One glutamate, on a helix of the target, sits at the centre of this site, within reach of two of the binder's loops. The target is a putative NAD(P)H nitroreductase from Rhodospirillaceae, and the binder is a 125-residue nanobody. Plausible as they look, the structures and binding effects here are all predictions, not measurements.

Target sequence: MTTLVERLQRRESTSAKHLTDPGPTDDELAEVLRAAVAVPEHGAIRPWRFLVLREPGQRRLSEVFVADLLSQNPDAPEEEIAKRREGPVRAPLLLVVAASPRVHPKVPEVEQVVSAGLCAYVIQACFHDMGYGAVWVTGKPAYSDRVKAALGLEPADHIVGFVHVGTRGPEAGARPKTRPDPDGFVTEWTGADG

Starting nanobody: EVQLLESGGGEVQPGGSLRLSCAASGFTISNYVMSWYRQAPGKQREWVSTIMVRGRTHYAESVKGRFTISRDNAKNTLYLQMSSLRAEDTAVYYCAKDPRGYYDDEDDLDATYYWGQGTLVTVKP

Co-folded model of the target and the binder:
């Protein structure tokens, strides 16, 4: 029986270009989102927001991404425009994970954003454990006021990421990622007197 | 090793049709973004069309409605069906395995384009 530790060690991202149909069912998505909202957070703020996009919504977001590109570079080549339009529709399911922080006397904004980030990770890990592929990306659209406005978010909200989910294609994982050795990141702290 | 071999070029009268083929070996085309490009004499290579892993297609405005990109996964072959050909379509046509992502992320495992040798299409004046 595989332990949780072993499953988390094996979790990896699947590049969106290797994600195919079908996406998760509605029941599978609901189950994963129940896990996502169980992440630690302070003050019952519940700062996370999730937008679920499938083909109609994904295509509308594609045009928002193109408008955002053209607002920054009106002379963008046709190929660049086509590839930007493709971004939101690369996989059959797109989850936009956002944080809507509020001013709180005891919970700094950074902790609220971290809690939403935990949701994005849990979503990715759960779908991987179910046999799907997932990838968490950001890029310029995640920081665009135009994109935020189209999604019903405020400028003060953070798009934590775009999580694409689909069936892993045959070439997914053909070149496994090398994991760093944790020893280079670990220090036993014993105080200031050595 | 990755290899791409274009064929199907030739001479055609204006208004005519041709179908270009790109036989791929060393990888499975349905798992990758595949594109057609063309280069007319003395001009820069220009993008013509792209087919995505999930099958959606995109076209340059100059060819939209006249060209159709497709693939046959059983034959591992990419196609470009060209119709209503014009003199300005005269070029060497290349198929390409397109490694690029569409966000500013860094997760692309095959960052290198692979290109075929090209096939010449000549549309008579």

Numbering is sequential along each chain and follows no antibody scheme, and the central glutamate is target Glu86. Each step is ranked against the baseline, the best design up to that point.

Step 1 is R56M, in CDR2. Binder Arg56 forms a salt bridge with target Glu86, rests on Val89 and lies near the like charge of Arg59. Relative to the baseline, R56M weakens the predicted association. The variant has no reliable placement on the target, so the lost salt bridge is only a possible cause.

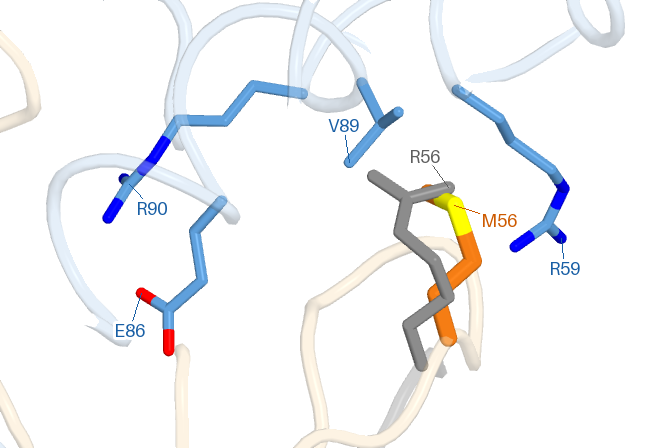
R56M, with the old side chain in gray, the new one in orange, and target Arg59, Glu86, Val89 and Arg90 in blue. Only one of the repeated predictions is pictured each time, with dashes for its possible hydrogen bonds; some don't hold up in repeat predictions, and the text doesn't count them.

Step 2 is L109I, in CDR3, where the leucine only grazes target Arg175. With this replacement, the binder is expected to bind about as well as before. Isoleucine makes no lasting contact. Elsewhere, binder Glu106 gains a salt bridge to target Arg90 and the loop loses some packing. The position seems peripheral, and leucine stays.

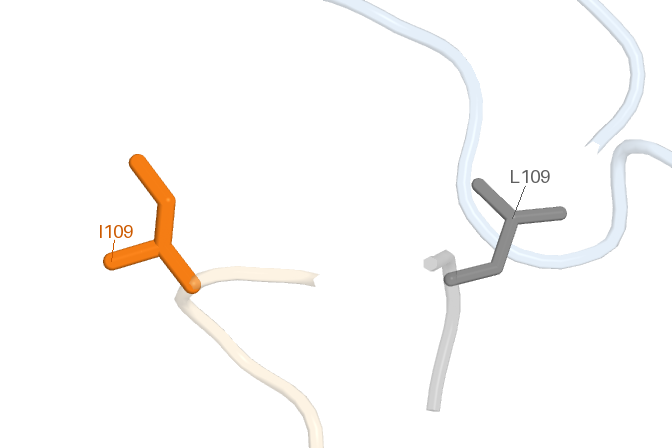
L109I, with the old binder overlaid on the new pose and no target residue near enough to draw.

Step 3 is D98I, in CDR3. The aspartate pairs with target Lys83, close to the like charge of Glu79. Modified through D98I, the binder falls sharply in predicted affinity. No dependable pose emerges. A branched hydrophobic side chain probably suits these charged surroundings poorly, and Asp98 is kept.

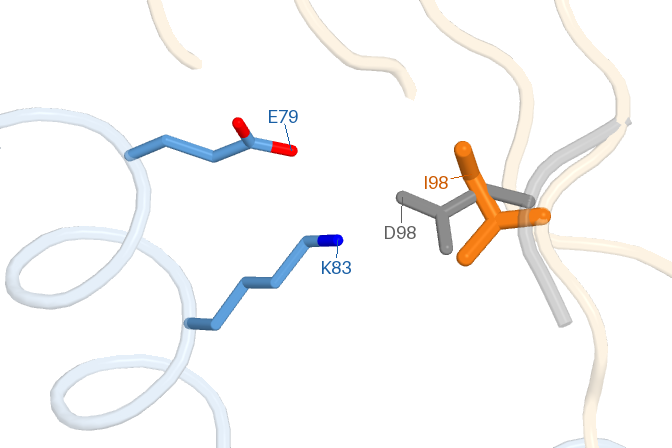
D98I, overlaid on the earlier pose, with target Glu79 and Lys83.

Step 4 is R56L, again replacing the arginine that meets target Glu86 and Val89. Applied to the baseline, it yields a binder predicted to be roughly equivalent, and it is not carried forward. Leucine still rests on Val89, and binder Met52 gains contact with target Val89 and Arg90. The salt bridge thus appears dispensable, and its loss alone cannot explain the methionine result.

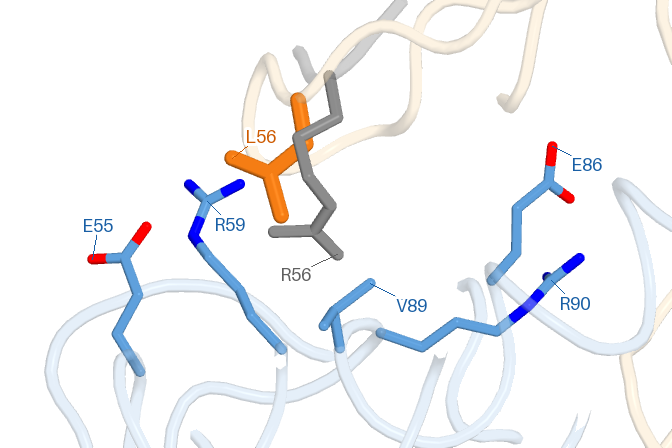
R56L among target Glu55, Arg59, Glu86, Val89 and Arg90.

Step 5 combines R100F and Y103D in CDR3. Binder Arg100 pairs with target Glu79. Binder Tyr103 lies against target Phe65, Gly87, Arg90, Val137 and Pro141 and hydrogen-bonds to His164. When both replacements are introduced, predicted binding improves, and this becomes the baseline. The new phenylalanine leans on target Lys83 and Glu86, and the aspartate forms a salt bridge with the same lysine. Engaging this helix may outweigh the tyrosine's lost contacts, though neither replacement can be credited alone.

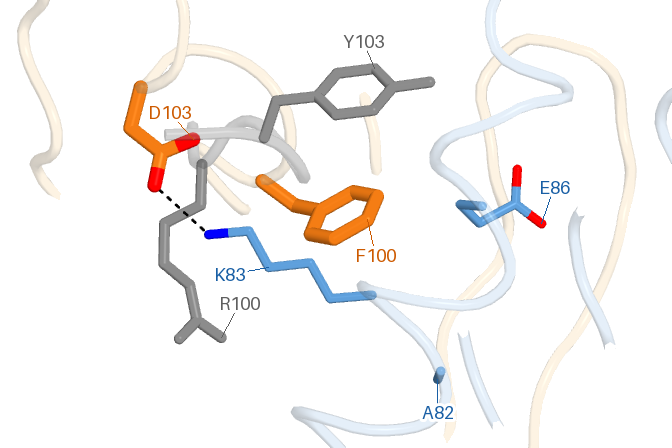
R100F and Y103D with target Ala82, Lys83 and Glu86, the old binder overlaid on the new pose.

Step 6 pairs M52Y with R54V in CDR2. The methionine touches target Glu86. The arginine forms a salt bridge with target Asp21, hydrogen-bonds to the backbone of Val89 and Ala91, and lies along Ala91 and Pro92. Relative to the baseline, the pair greatly weakens the modelled association and is dropped. The pose is uncertain. Valine cannot supply arginine's polar bonds, a likely cost, but the bulkier tyrosine may contribute too.

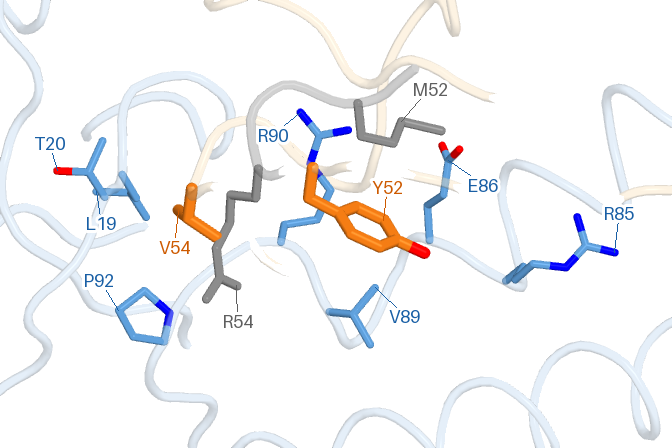
M52Y and R54V near target Thr20, Glu86, Val89 and Pro92.

Step 7 makes D98K and D108K in CDR3. In this baseline, binder Asp98 merely sits near target Glu79, and binder Asp108 has no stable partner. With these charge reversals, the binder ends up with far worse predicted binding, so both aspartates remain. No trustworthy pose results, and the old contacts do not explain the loss. A change in the loop's shape or overall charge is one possibility.

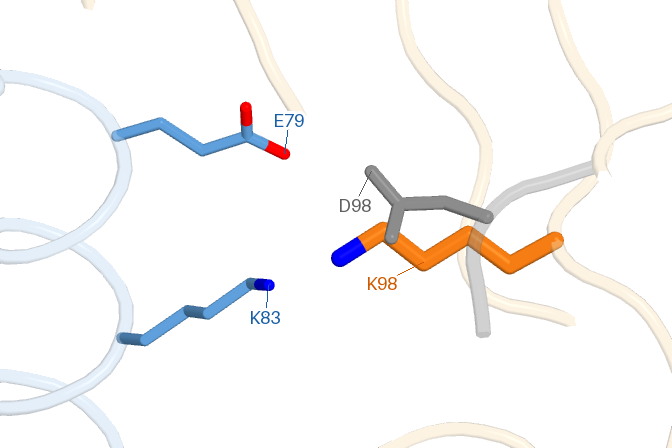
D98K beside target Glu79 and Lys83.

Step 8 joins R54S and D105G. The arginine holds target Asp21 and the backbone around Val89, while the CDR3 aspartate touches target Ser15. Through these replacements, computed affinity falls steeply, and the baseline stands. The variant cannot be placed with confidence. Serine is probably too short to stand in for arginine, and glycine may loosen CDR3, but the effects are not separable.

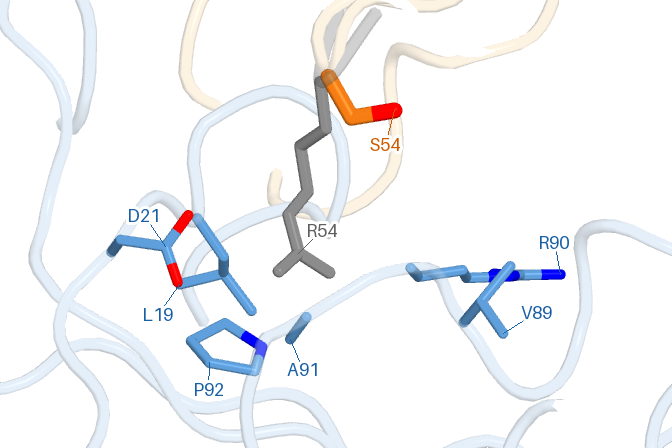
R54S, overlaid on the earlier pose, with target Asp21, Val89, Ala91 and Pro92.

Step 9 is R56W, at the arginine that still pairs with target Glu86 and touches Val89. Applied to this binder, it yields a far looser one in the prediction and is set aside. No pose is well supported. Since leucine is tolerated here on the earlier baseline, the indole's bulk or shape is a likelier problem than the missing charge.

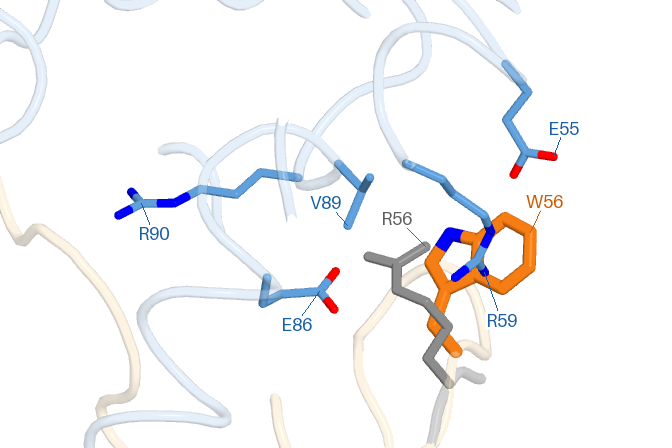
R56W among target Glu55, Arg59, Glu86 and Val89.

Step 10 is R54Y alone, replacing the arginine that links target Asp21 with the loop from Val89 to Pro92. When it is introduced, predicted binding is severely weakened, and arginine is retained. There is no credible pose to inspect. Tyrosine is large but neutral, which suggests that this position needs arginine's charge and hydrogen-bond donors as well as its reach.

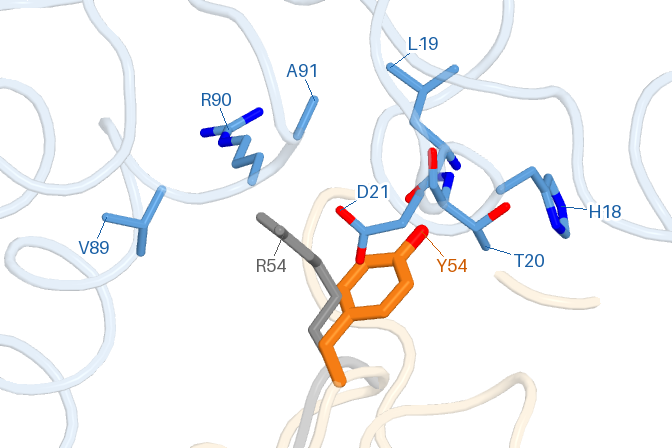
R54Y, overlaid on the earlier pose, with target Thr20, Asp21, Val89 and Ala91.

Step 11 couples F100D with D104M in CDR3. The phenylalanine covers target Lys83 and Glu86, and the aspartate touches target Val137. Relative to the baseline, the predicted association is much weaker, and neither replacement is kept. The binding geometry is unresolved. A carboxylate at position 100 could lose the ring's packing and repel target Glu86, although the methionine may share responsibility.

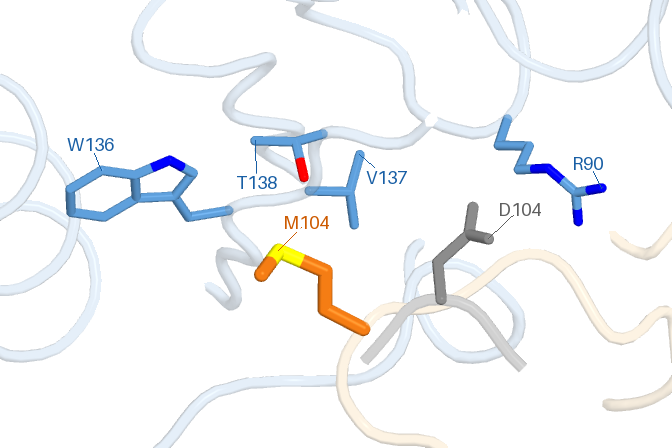
D104M near target Arg90, Trp136, Val137 and Thr138.

Step 12 is D105E, lengthening an aspartate that touches only target Ser15. With this replacement, the binder is predicted to bind better and becomes the baseline. The glutamate hydrogen-bonds to target Ser15 and the backbone of Ala16, forms a salt bridge with Arg90, and rests against Val135 and Val137. One extra methylene apparently brings the same charge within reach of these partners. Binder Pro99 and Phe100 also gain backbone hydrogen bonds to target Lys17, while binder Asp103 loses its salt bridge.

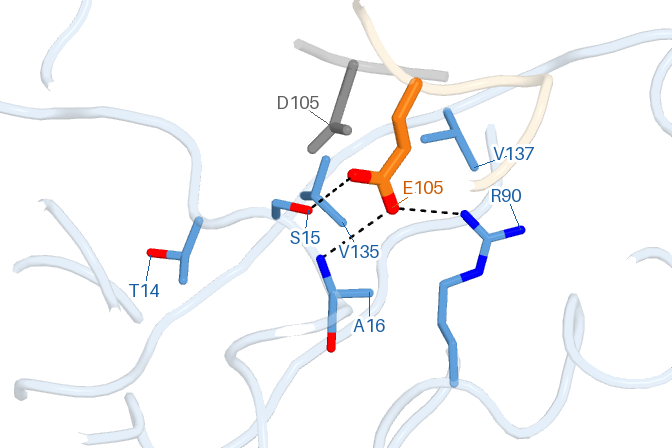
D105E with target Ser15, Ala16, Arg90, Val135 and Val137.

Step 13 exchanges CDR3 acids with E106D and D108E. Binder Glu106 pairs with target Lys177, and binder Asp108 with target Lys17 and Arg175. Through this exchange, predicted affinity holds about steady, and the baseline is unchanged. The pose shifts: the new Asp106 takes up target Lys17 and hydrogen-bonds to Ser15, while the new Glu108 has no regular contact. One acid seems to compensate for the other.

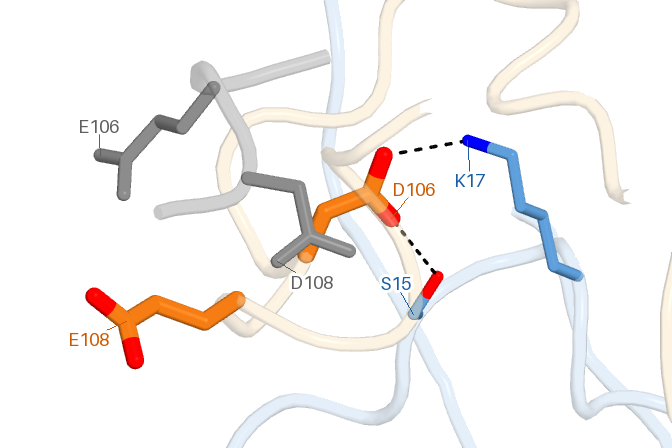
E106D and D108E with target Ser15 and Lys17, the old binder overlaid on the new pose.

Step 14 is E105L, replacing the glutamate that bonds to target Ser15, Ala16 and Arg90 beside Val135 and Val137. Applied to the baseline, it yields a looser binder by computation, so glutamate stays. The pose moves, leucine just brushes target Thr138, and the backbone hydrogen bonds to target Lys17 disappear. Despite the nearby valines, this spot appears to depend on a well-placed carboxylate.

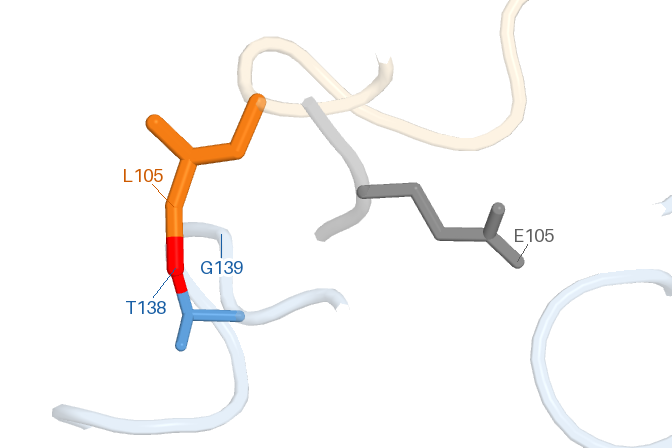
E105L with target Thr138 and Gly139, the old binder overlaid on the new pose.

Step 15 is H58W, in CDR2. The histidine touches target Ala82 and Glu86 and hydrogen-bonds to the latter. When H58W is introduced, predicted binding improves, and the replacement is kept. Tryptophan preserves those contacts and extends to target Arg85. Its larger ring probably covers more of the helix while still offering a hydrogen-bond donor.

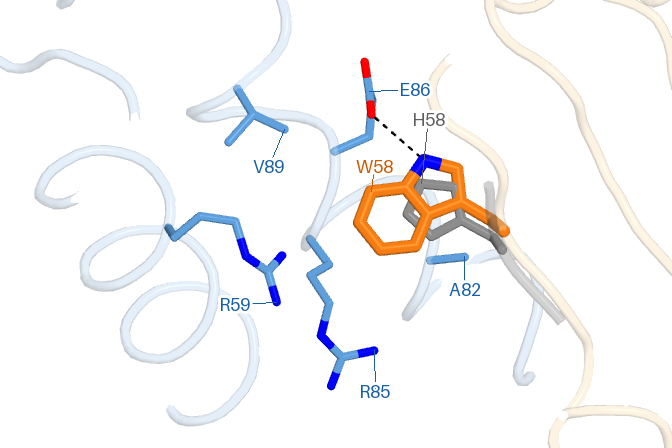
H58W with target Ala82, Arg85 and Glu86.

The best design overall carries H58W, R100F, Y103D and D105E. It ranks far above the start in predicted binding, and its interface is modelled with confidence.

Final nanobody: EVQLLESGGGEVQPGGSLRLSCAASGFTISNYVMSWYRQAPGKQREWVSTIMVRGRTWYAESVKGRFTISRDNAKNTLYLQMSSLRAEDTAVYYCAKDPFGYDDEEDDLDATYYWGQGTLVTVKP

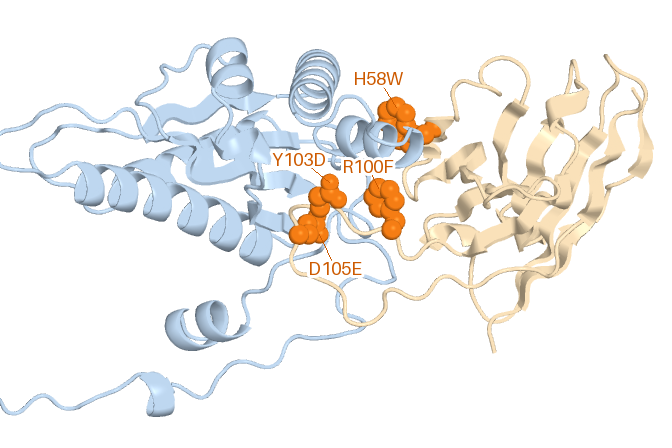
The whole final complex, with the target in pale blue, the binder in pale orange and the side chains that differ from the start as orange spheres.

The predictions favor a binder that covers the target's Glu86 helix with aromatic rings and meets the neighbouring loops with charged side chains. In the binder's CDR2, that means Arg54, reaching target Asp21 and the Val89 backbone, and Trp58 on the helix. In CDR3, they favor Glu105, long enough to link target Ser15, Ala16 and Arg90, along with Asp98 and the combination of Phe100 and Asp103, which finally meet target Lys83 and Arg84 respectively. Binder Asn31 and Tyr32 hold target Glu171, and binder Tyr37 and Trp47 meet target Glu79, though none of these is varied.

Leucine at binder position 56, isoleucine at 109 and the exchanged acids at 106 and 108 are tolerated. The predictions disfavor replacing Arg54, placing methionine or tryptophan at 56, and putting branched hydrophobic residues at 98 or 105. They also disfavor lysines at 98 and 108 together, and F100D combined with D104M.